User: How does this starting nanobody sit on its target, a STAS/SEC14 domain-containing protein from Anaerolineae?

Target: METSYLYPKNMTIVTDCFRHGWTAYGDEPILIVELDAVDRHTIEQWLAFTIDLRSNWPDAAKPIYSIMDLSKNDVSMTHLAQKGVHDLSQYNPDLITHTGLVTQQSVLGTILNTTTTLLSRTMKTFNIRVFNNHDKAFQWLVGLMEQNQH

Nanobody: QVQLVESGGGLVQAGGSLRLSCAASRRLSFIDAMAWFRQAPGKEREFVAKIDLGDDSTTYGDSVKGRFTISRDNAEYLVYLQMDSLKPEDTAVYYCAASLVSEYATSPRAYQYWGQGTQVTVSS

Expert: All structures and binding effects here are computed from modelled interfaces, not measured. Numbering runs sequentially along each chain, without an antibody scheme.

The binder's Phe30, Leu100 and Val101 gather around the target's Trp22, between a strand and a helix. Binder CDR2 meets the target's Lys9 and Asn10, while CDR3 extends to its Asp27 and Pro58.

User: The binder's Arg109 forms a salt bridge with target Asp27. Is R109A predicted to strengthen binding?

Expert: No, predicted binding stays about the same. Alanine still touches Asp27 without the charge pairing, so that bridge probably contributes little. The starting design remains the current lead.

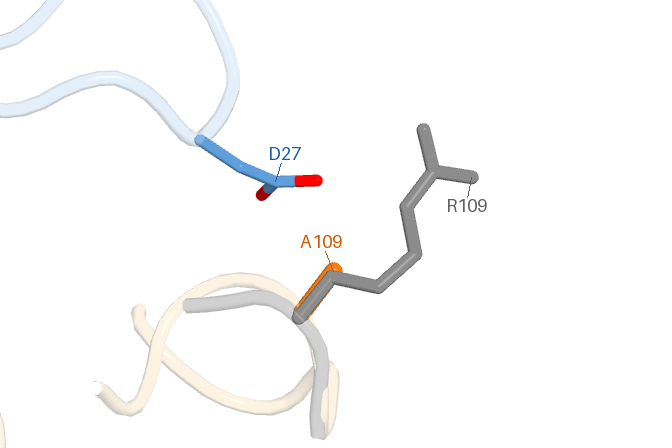
R109A beside target Asp27, with the old side chain gray, the new one orange and the target's residues blue. Only one of the repeated predictions is pictured each time, with dashes for its possible hydrogen bonds; the text goes by what most predictions agree on, which may be fewer bonds.

User: Binder Phe30 rests against target Trp22, Phe49, Asp52 and Leu53, and binder Asp32 hydrogen-bonds to target Asn10. Would F30K with D32H hurt?

Expert: Yes, it's predicted to hurt badly, and no reliable bound arrangement emerges. Lysine plausibly suits that largely hydrophobic patch poorly, but the changes can't be separated. Both are dropped.

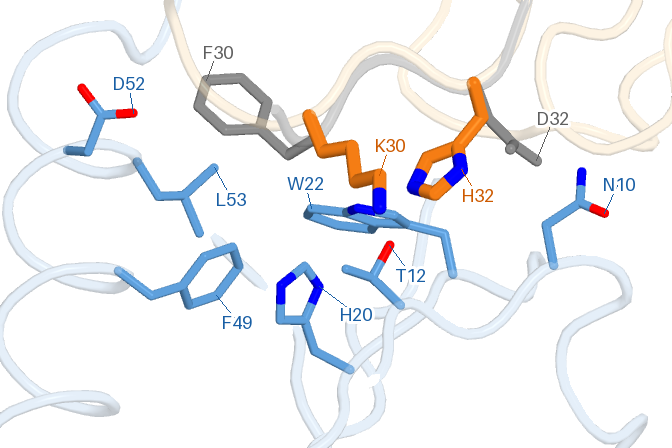
F30K and D32H laid onto the earlier pose, near target Asn10, Trp22, Phe49 and Leu53.

User: Binder Gly54 only grazes target Asn10. Tell me whether G54R affects binding.

Expert: It seems to: predicted binding improves. Arginine hydrogen-bonds to Asn10's backbone and lies against target Asn10 and Met11, probably gripping a loop that glycine hardly reaches. Binder Ser29 gains hydrogen bonds to target Asp52, while binder Asp32 loses Asn10 and the binder's own Asp52 loses its bridge to target Lys9. This becomes the current lead.

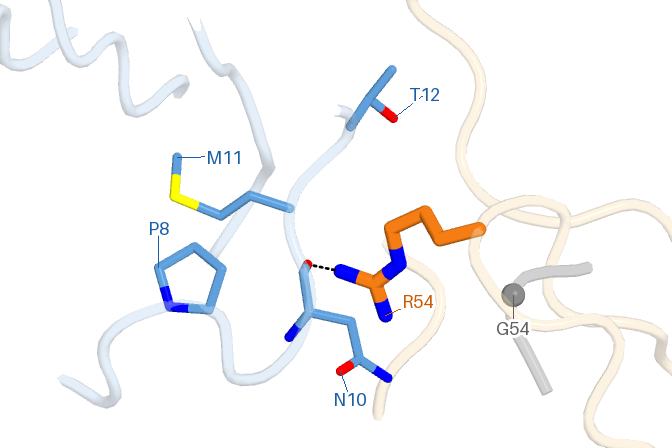
G54R beside target Asn10 and Met11.

User: Binder Leu100 contacts target Trp22, Pro29 and Trp57, while binder Ala110 makes no lasting contact. Say whether L100F with A110R raises binding.

Expert: It does, in the predictions. Phenylalanine keeps those partners and adds target Leu53 and Pro58. Arginine bridges to target Asp27 and hydrogen-bonds to the backbone of target Gly26. Fuller hydrophobic packing, charge pairing or both could be responsible. Both changes join the current lead.

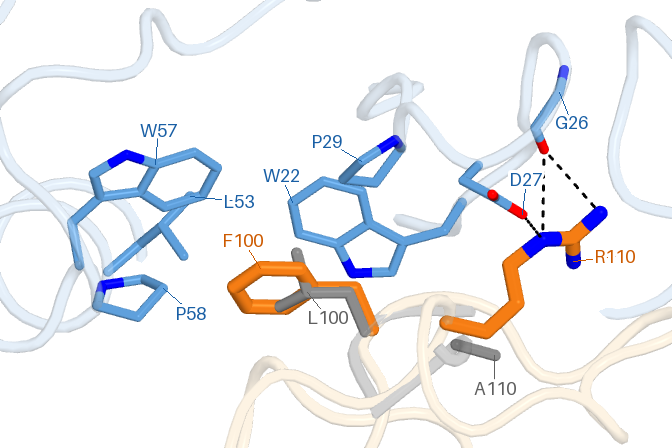
L100F and A110R with target Trp22, Gly26, Asp27, Pro29, Leu53, Trp57 and Pro58.

User: Binder Phe100 now sits among target Trp22, Pro29, Leu53, Trp57 and Pro58. Is F100W a gain or a loss?

Expert: Seemingly a large loss in predicted binding, with no dependable docking arrangement. Tryptophan's double ring may be too bulky for this pocket. Phe100 stays.

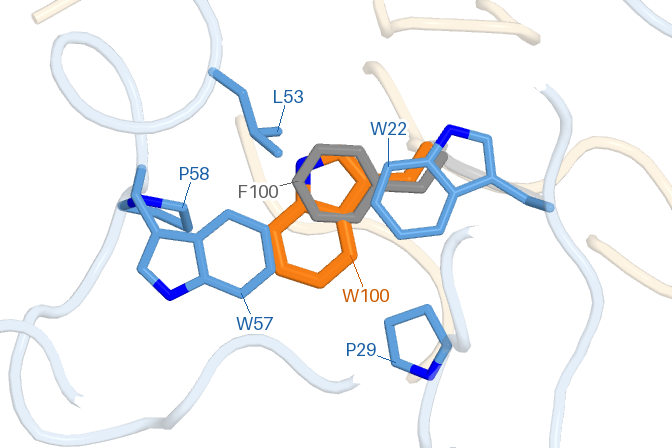
F100W with target Trp22, Pro29, Leu53, Trp57 and Pro58.

User: Binder Asp32 brushes target Thr12, Gly21 and Trp22, and binder Arg54 bonds to target Asn10's backbone. Would you expect D32Q with R54G to loosen the hold?

Expert: Yes, the predicted hold loosens greatly. Glutamine leans on Trp22, but glycine has no stable contact, and binder Asp55 loses its hydrogen bond to Asn10. Undoing the helpful arginine probably contributes, though glutamine's share is unknown. Neither is kept.

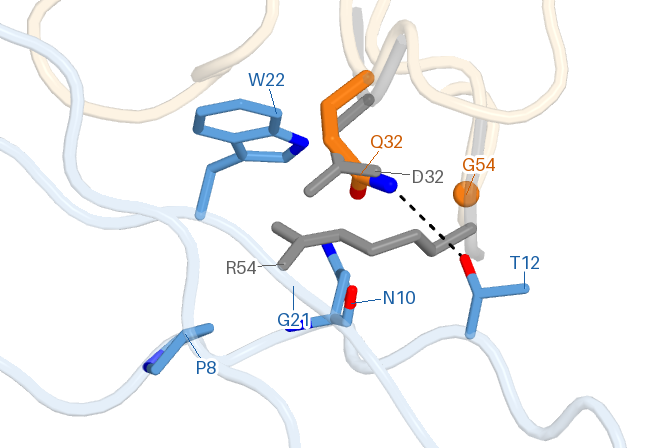
D32Q and R54G near target Asn10, Thr12, Gly21 and Trp22.

User: Back at binder Phe100, in its pocket between target Trp22 and Pro58, does F100V strengthen binding?

Expert: No, predicted binding gets weaker. Valine reaches only target Trp22 and Pro29, giving up Leu53, Trp57 and Pro58. It probably underfills a space that tryptophan overfills, so phenylalanine remains.

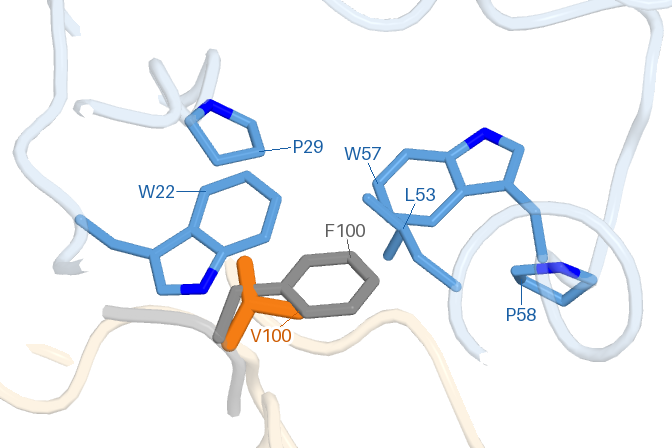
F100V with target Trp22, Pro29, Leu53, Trp57 and Pro58.

User: Binder Val101 lies against target Trp22, Thr23 and Pro29. Would V101A hurt?

Expert: Yes, it's predicted to hurt. Alanine just skims Trp22, and binder Phe100 loses target Leu53. Valine's branches likely cover the strand and help seat the neighbouring ring. Val101 stays.

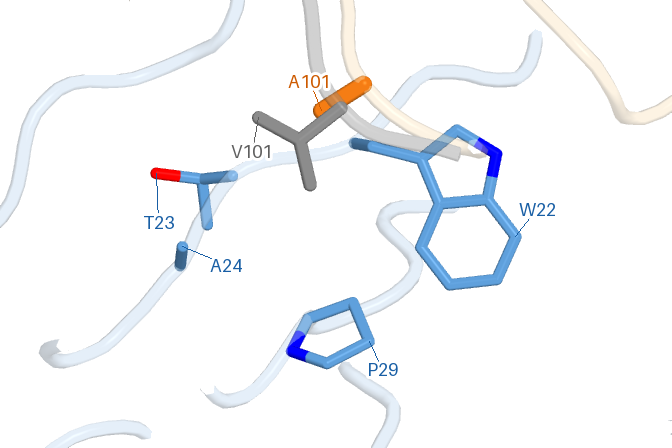
V101A beside target Trp22, Thr23, Ala24 and Pro29.

User: Binder Tyr113 hydrogen-bonds to target Asn56's backbone and rests on target Pro58. Tell me whether Y113R affects binding.

Expert: It seems to: predicted binding weakens sharply. Arginine keeps both contacts, but binder Val2 loses Asn56 and binder Phe100 loses target Leu53. Those shifts hardly explain the size of the drop, though a flat ring may support this region better. Tyr113 stays.

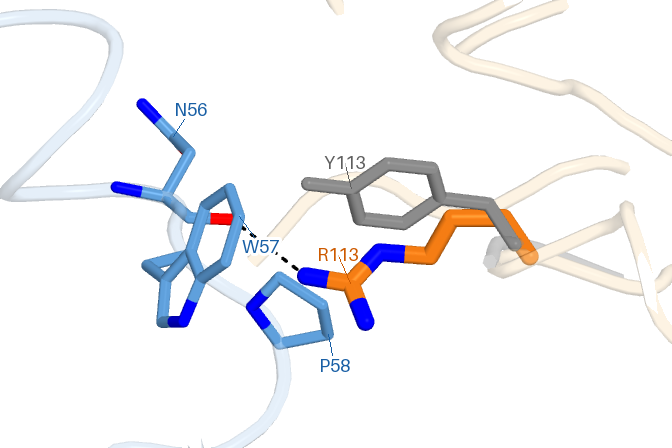
Y113R near target Asn56, Trp57 and Pro58.

User: Binder Gln112 also touches target Pro58. Say whether Q112L raises binding.

Expert: It doesn't; it lowers predicted binding substantially. Leucine contacts target Trp57 as well as Pro58, but binder Phe100 loses target Leu53 and Pro58, and binder Val101 loses target Pro29. The branched side chain may unseat that central packing. Gln112 stays.

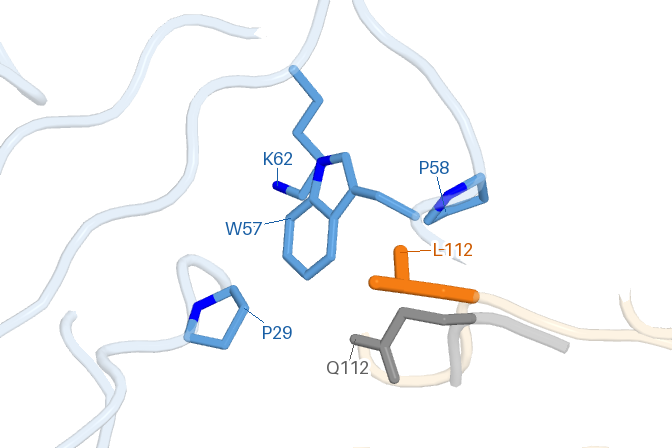
Q112L near target Pro29, Trp57, Pro58 and Lys62.

User: Binder Asp55 hydrogen-bonds to target Asn10. Is D55R a gain or a loss?

Expert: Seemingly a loss, as modelled. The new arginine touches Asn10 without that bond, and binder Arg54 trades Asn10 for a hydrogen bond to target Thr12. A larger neighbour may displace Arg54, so Asp55 stays.

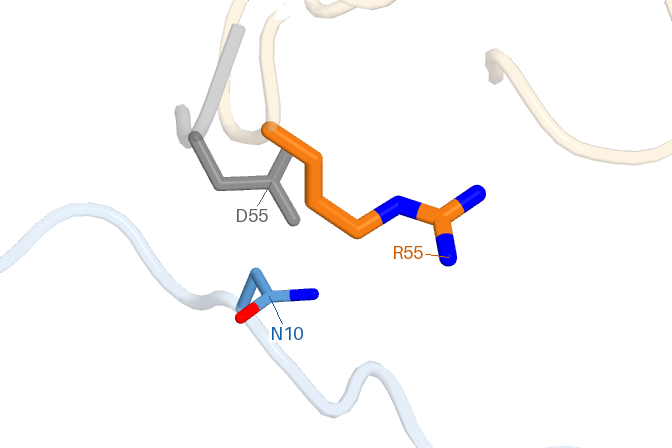
D55R beside target Asn10.

User: Binder Ala105 has no consistent contact with the target. Would you expect A105S to loosen the hold?

Expert: No, it's predicted to tighten it. Serine has no consistent target contact either, so the contacts don't explain this; an effect on CDR3's shape is only a guess. Ser105 joins the current lead.

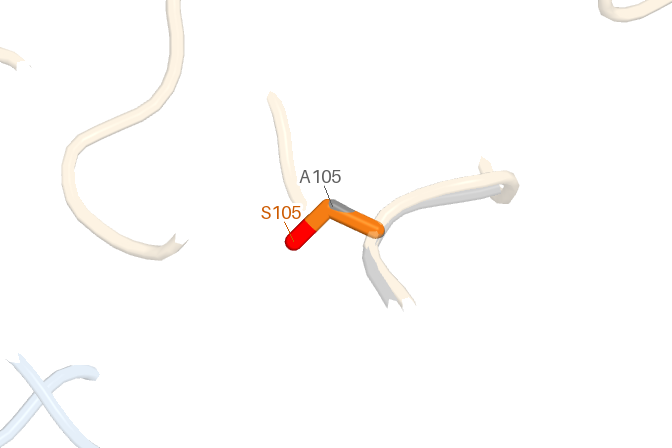
A105S, with no target residue close enough to be drawn.

User: Binder Arg54 lies along target Asn10 and bonds to its backbone. Does R54K strengthen binding?

Expert: No, predicted binding gets weaker. Lysine touches target Asn10 and Met11 but lacks the backbone bond here, and CDR3 loses some packing against target Ala24 and Asp27. Charge alone seems insufficient; arginine's broad, flat tip may fit better. Arg54 stays.

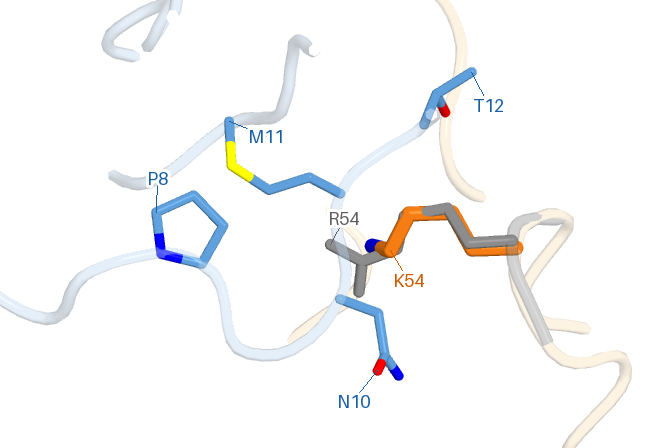
R54K beside target Asn10 and Met11.

User: Binder Arg110 engages target Asp27 and Gly26, and binder Gln112 touches target Pro58. Would R110H with Q112I hurt?

Expert: Yes, it's predicted to hurt. Histidine hydrogen-bonds to Asp27 but loses the salt bridge and the Gly26 bond. Isoleucine keeps Pro58, while binder Phe100 loses target Leu53, as it does with Leu112. Either change could be responsible, and neither is kept.

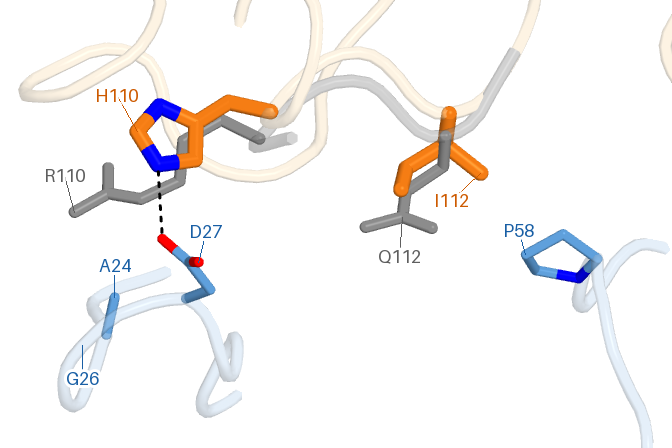
R110H and Q112I near target Gly26, Asp27 and Pro58.

User: Returning to binder Asp55 and its hydrogen bond to target Asn10, tell me whether D55Y affects binding.

Expert: It seems to: predicted binding weakens considerably. Tyrosine still bonds to Asn10 and lies against it, but binder Arg54 loses its packing there. As with D55R, added bulk or the missing negative charge may unsettle Arg54. Asp55 stays.

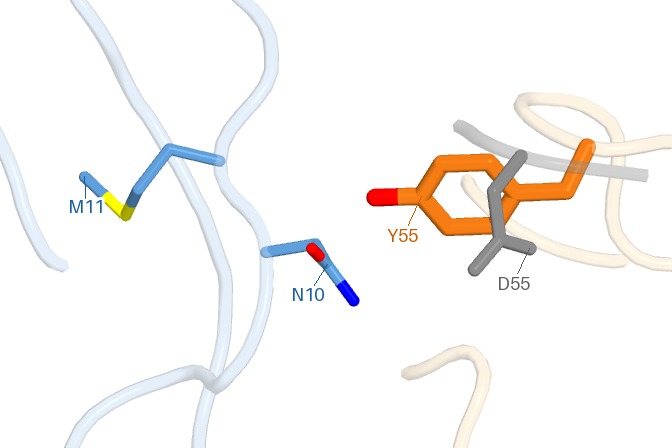
D55Y beside target Asn10 and Met11.

User: Binder Arg110 bridges to target Asp27 and bonds to target Gly26's backbone. Say whether R110V raises binding.

Expert: It doesn't; predicted binding falls steeply. Valine touches Asp27 but can make neither polar interaction. This single change suggests that the acidic loop favors arginine's reach and charge here, so Arg110 stays.

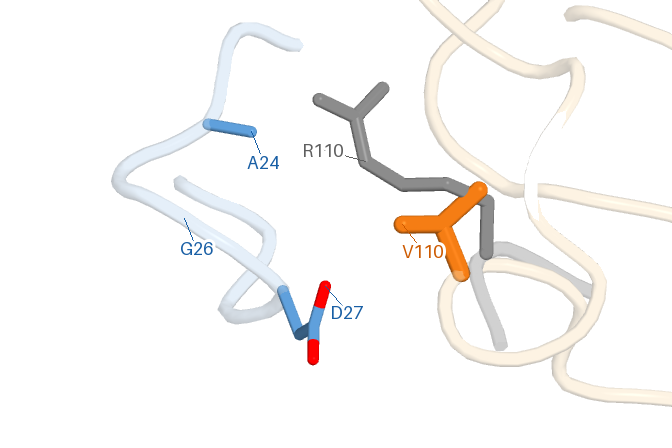
R110V near target Ala24, Gly26 and Asp27.

User: Binder Phe30 contacts target Phe49, Asp52, Leu53 and Asn56, with a backbone bond to Trp22, while binder Arg54 holds target Asn10. Is F30N with R54K a gain or a loss?

Expert: Seemingly a large predicted loss. Asparagine keeps the backbone bond but packs only against Phe49. Lysine this time bonds to Asn10's backbone and target Thr12, while binder Asp55 loses its bond to Asn10. R54K alone costs less, which suggests that losing the ring adds to the damage. Neither is kept.

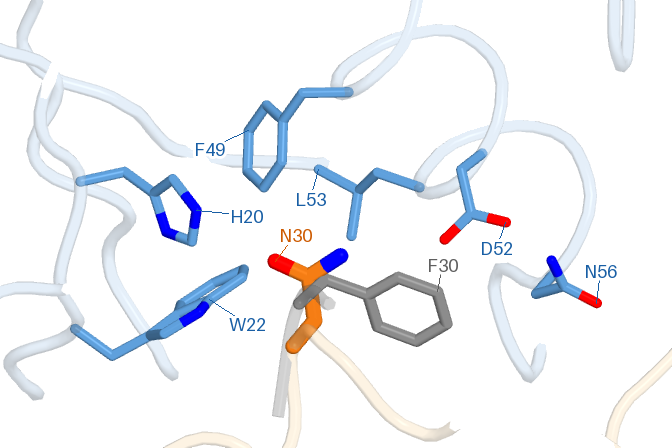
F30N near target Trp22, Phe49, Asp52, Leu53 and Asn56.

User: Which design comes out best overall?

Expert: The current lead, carrying G54R, L100F, A105S and A110R. It has a confidently modelled interface and is predicted to bind far better than the start.

Final sequence: QVQLVESGGGLVQAGGSLRLSCAASRRLSFIDAMAWFRQAPGKEREFVAKIDLRDDSTTYGDSVKGRFTISRDNAEYLVYLQMDSLKPEDTAVYYCAASFVSEYSTSPRRYQYWGQGTQVTVSS

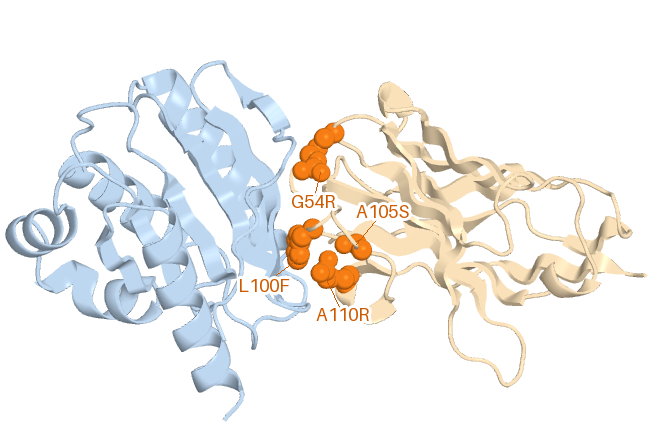
The final complex, with the target pale blue, the binder pale orange and side chains that differ from the start as orange spheres.

User: What does this target want from a binder?

Expert: The predictions favor a closely fitted hydrophobic centre around target Trp22. That means phenylalanine at binder position 100, valine at 101 and probably phenylalanine at 30 against the target's helix.

At the edges, they favor binder Arg54 with Asp55 at target Asn10, Arg110 at the target's Gly26 and Asp27, and Gln112 with Tyr113 beside target Pro58. Binder Ser105 is favored for unclear reasons, while Arg109 looks dispensable, at least in the starting design.

They argue against overfilling or underfilling the pocket at binder position 100, shrinking 101, and replacing Arg54, Arg110 or Tyr113. They also disfavor bulky residues at 55, branched hydrophobic ones at 112 and, less certainly, polar ones at 30. A new contact is a poor trade if it pulls neighbouring residues off theirs.